# Fitting a nanobody to a strand-and-loop site on an acyl-CoA thioesterase

A surface that sets aromatic rings and exposed backbone beside charged side chains poses a chemical problem: a binder must cover the nonpolar parts while leaving the polar groups with partners or water. The site studied here, on an acyl-CoA thioesterase from Terriglobia, was such a surface, and the binder was a nanobody (VHH). Every structure and every judgment about binding came from prediction rather than experiment.

Target sequence: MSTRAPFAWRSRIRFVDTDASCRIHYSALFRHLETAEDEFMRSLGFAYSERAPAHLSYPRVHVEADYLAALRYDDPIYITVGVSKLGTSSYTLEFNVYLEETSEVAASGIVTVVCMSTKTQKACPLPEDLREALSGQRT

Starting nanobody: DVQLQESGGGLVQAGGSLRLSCAASGSILSFFLVGWWRQAPGKEREFVARIVDDGDIKLADSVKGRFTISIDSAENTLALQMNRLKPEDTAVYYCFAVGRYEYWGQGTQVTVSS

Folding the sequences together gives this model.
Amino acid sequence: MSTRAPFAWRSRIRFVDTDASCRIHYSALFRHLETAEDEFMRSLGFAYSERAPAHLSYPRVHVEADYLAALRYDDPIYITVGVSKLGTSSYTLEFNVYLEETSEVAASGIVTVVCMSTKTQKACPLPEDLREALSGQRT
Amino acid sequence: DVQLQESGGGLVQAGGSLRLSCAASGSILSFFLVGWWRQAPGKEREFVARIVDDGDIKLADSVKGRFTISIDSAENTLALQMNRLKPEDTAVYYCFAVGRYEYWGQGTQVTVSS
């Protein structure tokens, strides 16, 4: 069946990501997911490194990962990113990590991000332009 | 935005051959990975073959020696030559490409009769 064309980010498991057995340390995956997230948001015109309105912040409030196959030093990978949930004040990104060699999924994950007012320190609605951009990326 | 379109599917008797093609609306060489997956009714999609941008080719064990994957840069197409076809090769075959995005074609039916 036809599928949506999710954003993809090419990466590689680095030596610093691994333990002595050259397998990925289980916390190192999140650095790769964060890079993919940053590049996804940049592709939509909302790079995290660019100036955000002073009254808003975007904390990540939940992360999950499932490890499905071994990831080793120097494995080339790609990570797909899509929007699995879009709420009034939050969104959830869905990640799949593929081994480039076989195109098999090696890991999956999610992250939930909340839009917060820096003035009230409470959740507030996503800006409309951001919501619109994310809605076009729903999986 | 890139679109992928498969062609060359059809009905063939066991032992026969088919050649599938996948045309891309953008340059096929701009992707770091291109390949083919297939899906038989009621089953999950199964990897068939892929080429990465360094020229490395991988085929699934079930098709090694029978299938060949190639890029025709002049035609801007990805091809899958399928020889000595078996009934178990019956599936919808999907073109697959990864670059800035992960793209899939609509699929082309291959049916191998005994």

Residues were numbered sequentially along each chain, not by an antibody scheme. Of the nanobody's binding loops, CDR1 faced target Arg10, Tyr78 and Glu100, CDR2 met target Arg10, Glu100 and Glu101, and CDR3 ran along target Ala5 to Ala8. Each mutant was made from and compared with the reference, the best design so far.

## The CDR1 and CDR3 contacts

The first mutant combined F32W in CDR1 with R100S and Y103N in CDR3. Binder Phe32 had rested against target Arg10, Tyr78 and Glu100, and binder Tyr103 against target Ala5. Binder Arg100 had lain on target Phe7 and shared a backbone hydrogen bond with target Ala8. The mutant ranked lower than the starting design. It could not be placed reliably on the target, and no single change could be blamed.

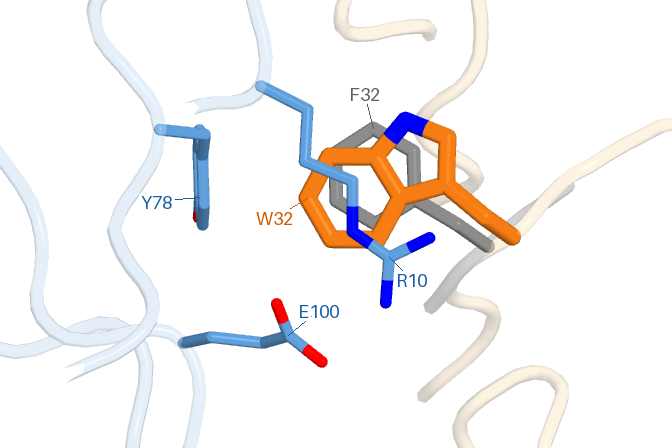
F32W beside target Arg10, Tyr78 and Glu100, with the old side chain gray, the new one orange and target residues blue. Only one of the repeated predictions is pictured each time, with dashes for its possible hydrogen bonds; the text counts only contacts that most of the models share.

F32W was then made alone, enlarging the ring that met target Arg10, Tyr78 and Glu100. Predicted binding was weaker, and the binding geometry was uncertain. The bulkier indole may have fitted poorly, at least within the starting sequence.

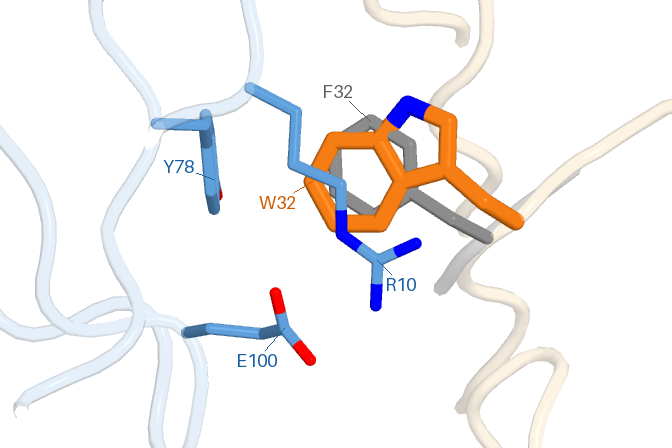
F32W with target Arg10, Tyr78 and Glu100.

## The acidic loop and the neighboring strands

The next mutant introduced aromatic rings through R50W, V98Y and R100Y. In CDR2, Arg50 had touched target Glu101 and hydrogen-bonded to the backbone of target Glu100 and Glu101. In CDR3, Val98 had met target Tyr78, and Arg100 target Phe7 and Ala8. This combination ranked far lower and gave no dependable complex. Lost positive charge near an acidic loop or crowding by the rings could have been responsible.

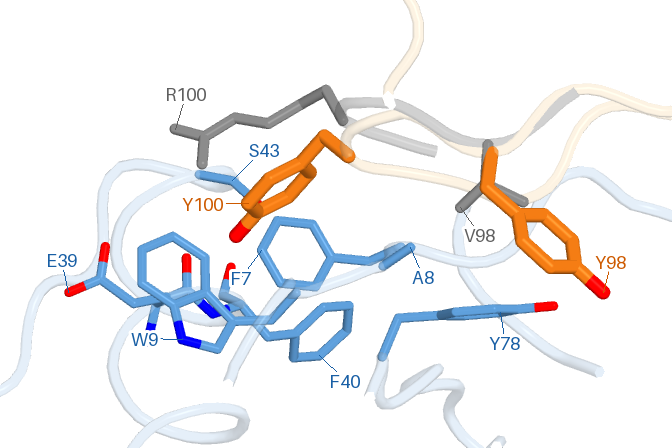
R100Y and V98Y laid onto the reference pose, with target Phe7, Ala8, Trp9, Glu39, Phe40, Ser43 and Tyr78.

L33A shortened a CDR1 leucine that had leaned on target Glu100. Predicted binding was much weaker, with no clear placement of the nanobody. A glutamate offers nonpolar methylene groups as well as a charge, and alanine was probably too short to preserve the packing in this area.

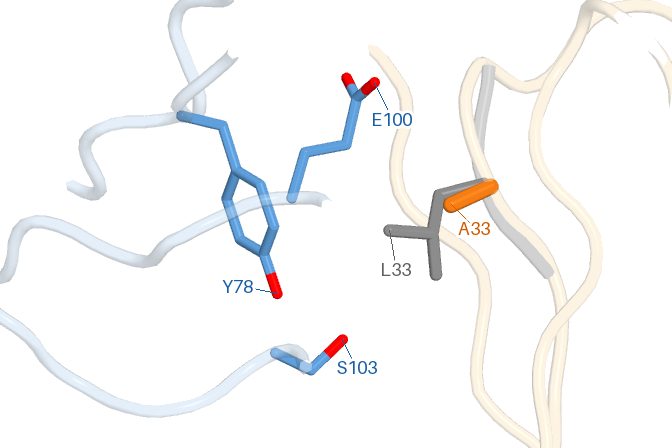
L33A laid onto the reference pose, with target Tyr78, Glu100 and Ser103.

R100S, now on its own, replaced the binder arginine that lay against target Phe7 and paired its backbone with target Ala8. The mutant fell far below the reference, and its position on the target was unresolved. Serine can make the same backbone bond, so the likelier loss was the long, positive side chain. The drop exceeded that of the first mutant, which also contained R100S, a warning that effects need not add.

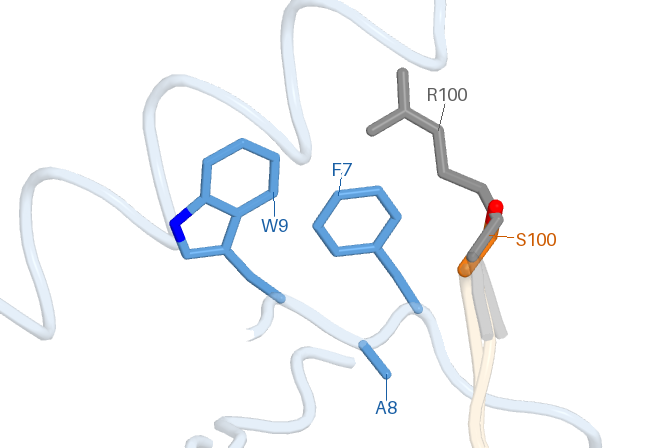
R100S laid onto the reference pose, with target Phe7, Ala8 and Trp9.

In CDR2, V52T exchanged a methyl group for a hydroxyl where valine had touched target Glu100. Predicted binding weakened greatly, and no trustworthy arrangement emerged. Since the two residues have nearly the same shape, the cost of partly burying a polar group was a plausible cause.

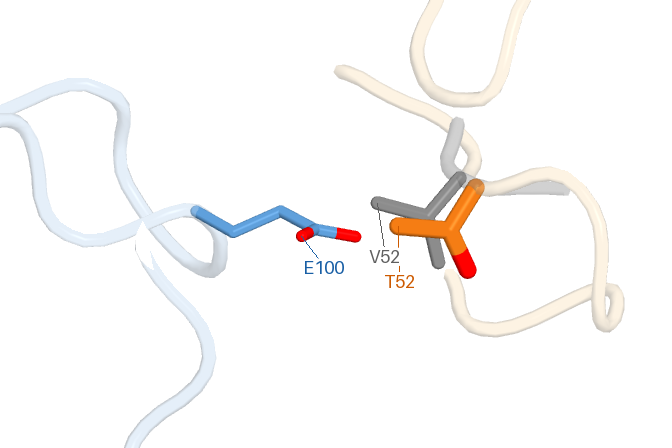
V52T beside target Glu100.

E102L altered a CDR3 glutamate that had contacted target Pro6 and Thr80 and formed a backbone hydrogen bond with that proline. This mutant ranked far higher and became the reference. Leucine kept those interactions and also reached target Tyr98. Elsewhere, binder Phe47 gained contact with target Ser103, while binder Val52 drew away from target Glu100. Proline, the threonine methyl and a tyrosine ring make a largely nonpolar patch, which probably suited leucine better than a carboxylate that is costly to remove from water.

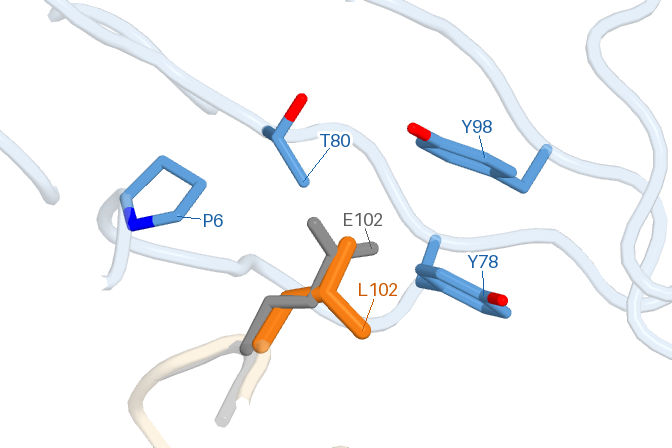
E102L among target Pro6, Tyr78, Thr80 and Tyr98.

## CDR1 around target Tyr78

With binder Leu102 carried forward, S30G, F32L and L33M were made together in CDR1. Ser30 had no persistent target contact, Phe32 now touched target Arg10 and Tyr78, and Leu33 touched target Tyr78 and Glu100. The result was much weaker predicted binding, without a reliable complex. Loss of the flat ring or added flexibility from glycine and methionine might have contributed, but the effects could not be separated.

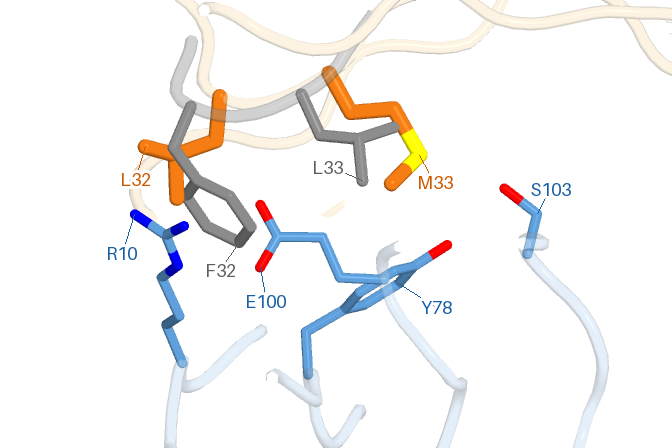
F32L and L33M with target Arg10, Tyr78, Glu100 and Ser103.

Another mutant joined L29D, F32W and Y103N. Binder Leu29 had made no lasting contact, binder Phe32 had met target Arg10 and Tyr78, and binder Tyr103 had met target Ala5. Predicted binding was stronger, and all three changes passed into the new reference. Binder Trp32 spanned target Arg10, Tyr78 and Glu100, whereas binder Asp29 found no steady partner and Asn103 only grazed target Ala5. Target Glu100 regained binder Val52 but lost binder Leu33, and binder Phe47 left target Ser103.

The wider reach of tryptophan was a tempting explanation, yet F32W alone had lowered the rank of the starting design. Its effect may have depended on the surrounding sequence, or the gain may have come from its companions.

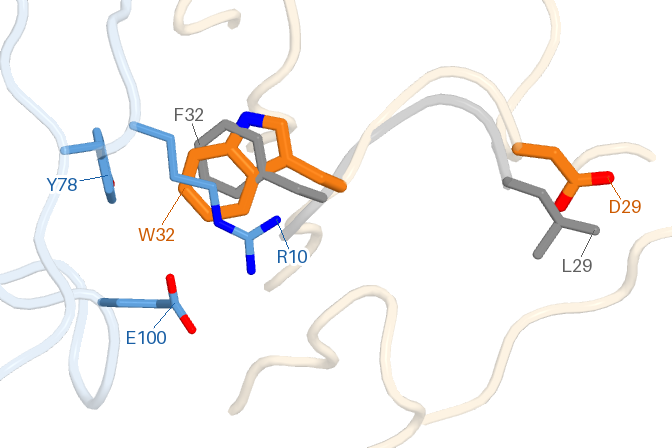
F32W and L29D with target Arg10, Tyr78 and Glu100.

## Charge across the interface

R50Y replaced the CDR2 arginine that bonded to the backbone of target Glu100 and Glu101 and, in this reference, also formed a salt bridge with the latter. The mutant ranked far lower and had no well-defined binding mode. Tyrosine offers neither the charge nor the multiple hydrogen-bond donors of arginine, so it probably could not hold the acidic loop. The earlier mutant containing R50W was consistent with this reading.

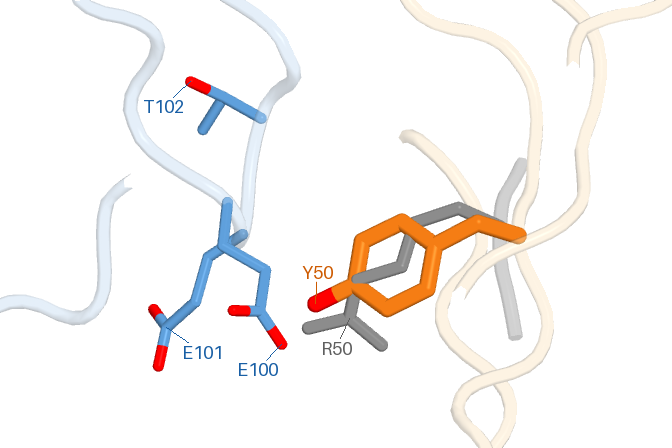
R50Y beside target Glu100, Glu101 and Thr102.

R100K exchanged one basic residue for another in CDR3. Besides meeting target Phe7 and Ala8, the arginine now hydrogen-bonded to the backbone of target Ser43. Predicted binding was about the same, and the reference was retained. Lysine kept the packing against target Phe7 and the backbone bond to target Ala8, but lost the bond to target Ser43. Set beside R100S, this suggested that a long, positive side chain mattered more than the guanidinium group itself.

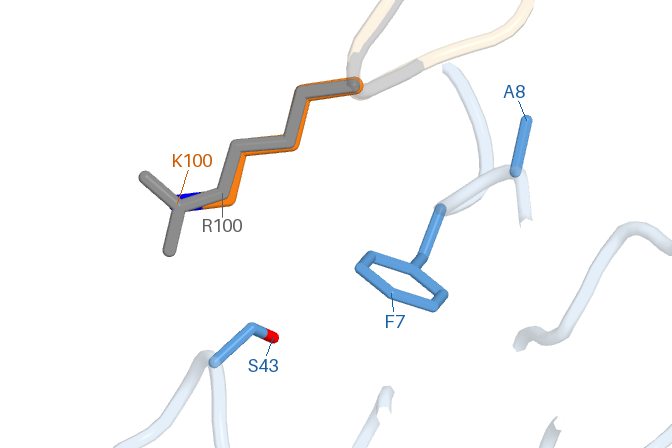
R100K with target Phe7, Ala8 and Ser43.

L33D put a carboxylate where the binder's leucine had rested on target Tyr78. The ranking dropped steeply, and the nanobody could not be positioned with confidence. Like alanine, aspartate probably supplied too little nonpolar surface, and nearby target Glu100 may also have repelled it.

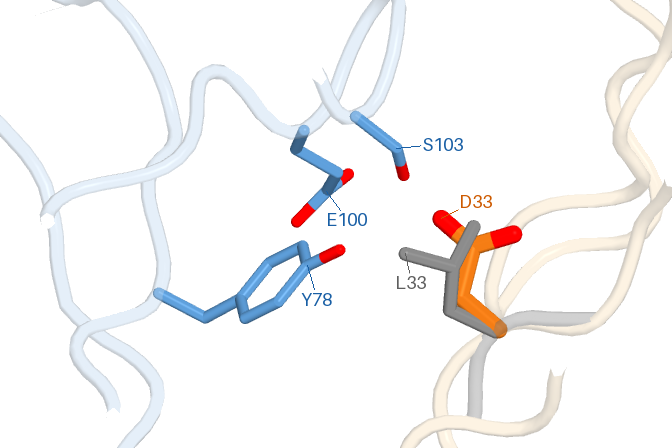
L33D laid onto the reference pose, with target Tyr78, Glu100 and Ser103.

K58R changed a CDR2 lysine that lay against target Glu101 and formed a salt bridge with it. The mutant ranked level with the reference and was not carried forward. Arginine reproduced both interactions, suggesting that either positive side chain could serve.

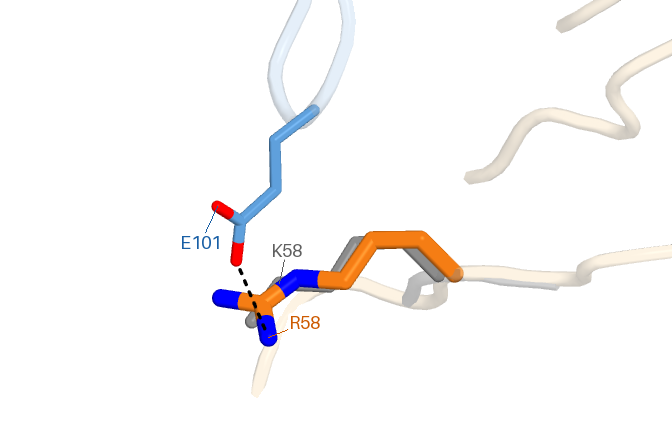
K58R beside target Glu101.

## Packing around target Tyr78 and Tyr98

The next mutant combined L33A with W32F and L102E, which restored starting residues. Binder Trp32 had covered target Arg10, Tyr78 and Glu100, binder Leu33 had touched target Tyr78, and binder Leu102 had engaged target Pro6, Thr80 and Tyr98. Predicted binding was far weaker, leaving no credible complex to inspect. The result agreed with the earlier single changes that favored leucine at binder positions 33 and 102, but it did not isolate the effect of W32F.

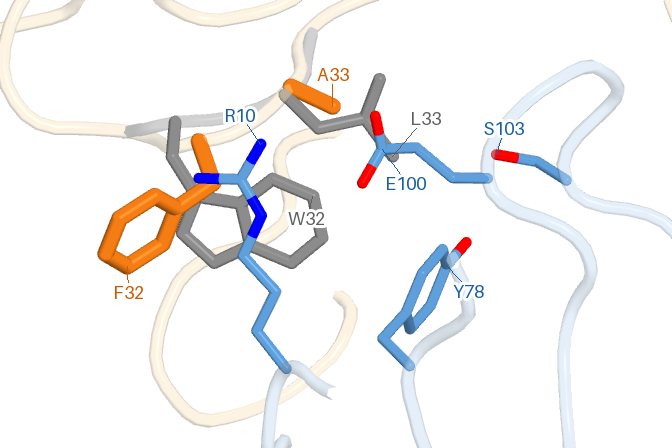
W32F and L33A laid onto the reference pose, with target Arg10, Tyr78, Glu100 and Ser103.

F96I removed a ring at the base of CDR3 that had pressed against target Ser103. This mutant ranked lower. Isoleucine made no consistent target contact, and binder Leu33 and framework Trp37 lost touch with target Tyr78 and Tyr98, respectively. The phenylalanine thus seemed both to reach the target and to support the packing around it.

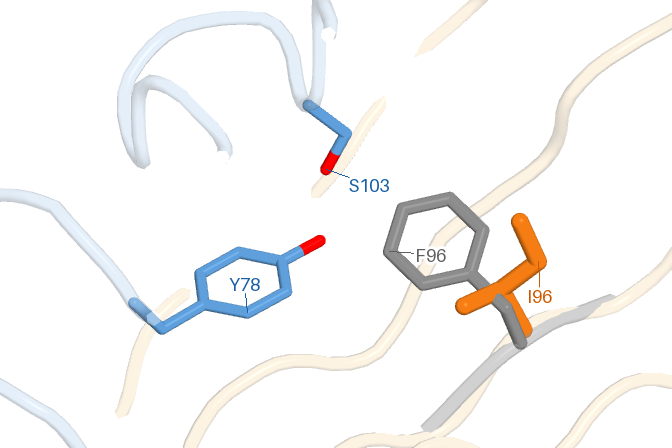
F96I with target Tyr78 and Ser103.

L102Q placed a neutral amide where the binder's leucine had contacted target Pro6, Thr80 and Tyr98. Predicted binding was weaker, so leucine stayed. Glutamine preserved those contacts and the backbone bond to target Pro6, and even added a hydrogen bond to target Tyr98. However, binder Leu33 shifted from target Tyr78 to Glu100, and binder Trp37 from target Tyr98 to Glu104. The added bond apparently did not repay the altered packing and the cost of taking an amide out of water.

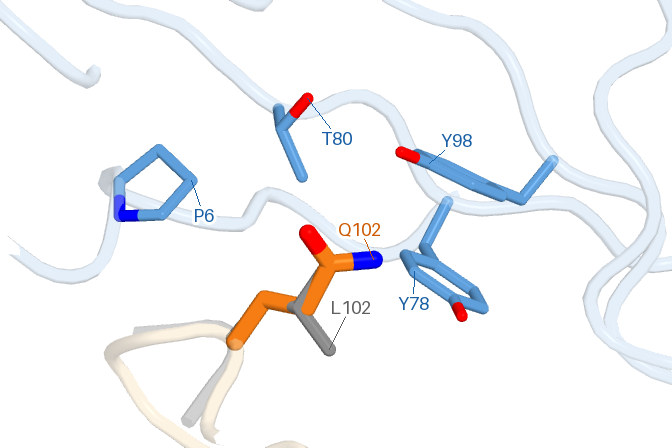
L102Q among target Pro6, Tyr78, Thr80 and Tyr98.

## The whole interface

The best design overall carried L29D, F32W, E102L and Y103N. It ranked far higher than the starting nanobody, although its interface was predicted with only moderate confidence.

Final nanobody: DVQLQESGGGLVQAGGSLRLSCAASGSIDSFWLVGWWRQAPGKEREFVARIVDDGDIKLADSVKGRFTISIDSAENTLALQMNRLKPEDTAVYYCFAVGRYLNWGQGTQVTVSS

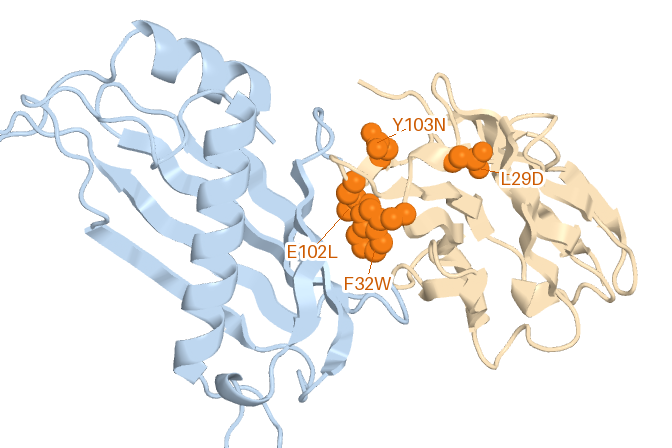
The final complex, with the target pale blue, the binder pale orange and the side chains that differ from the start as orange spheres.

In CDR3, the predictions favored backbone pairing with target Pro6 and Ala8, supported by a long basic residue at binder position 100, phenylalanine at 96 and, most clearly, nonpolar leucine at 102. In CDR1, they favored leucine at 33 and retained an aromatic ring at 32, both beside target Tyr78, though the choice between phenylalanine and tryptophan remained unsettled. Facing the target's acidic loop, they favored arginine at binder position 50, valine over threonine at 52, and lysine or arginine equally at 58.

The changes to avoid, by these predictions, were short side chains at binder positions 33 and 100, acidic ones at 33 and 102, an aromatic ring at 50 and loss of the ring at 96. A polar replacement for binder Leu102 was disfavored even when it added a hydrogen bond.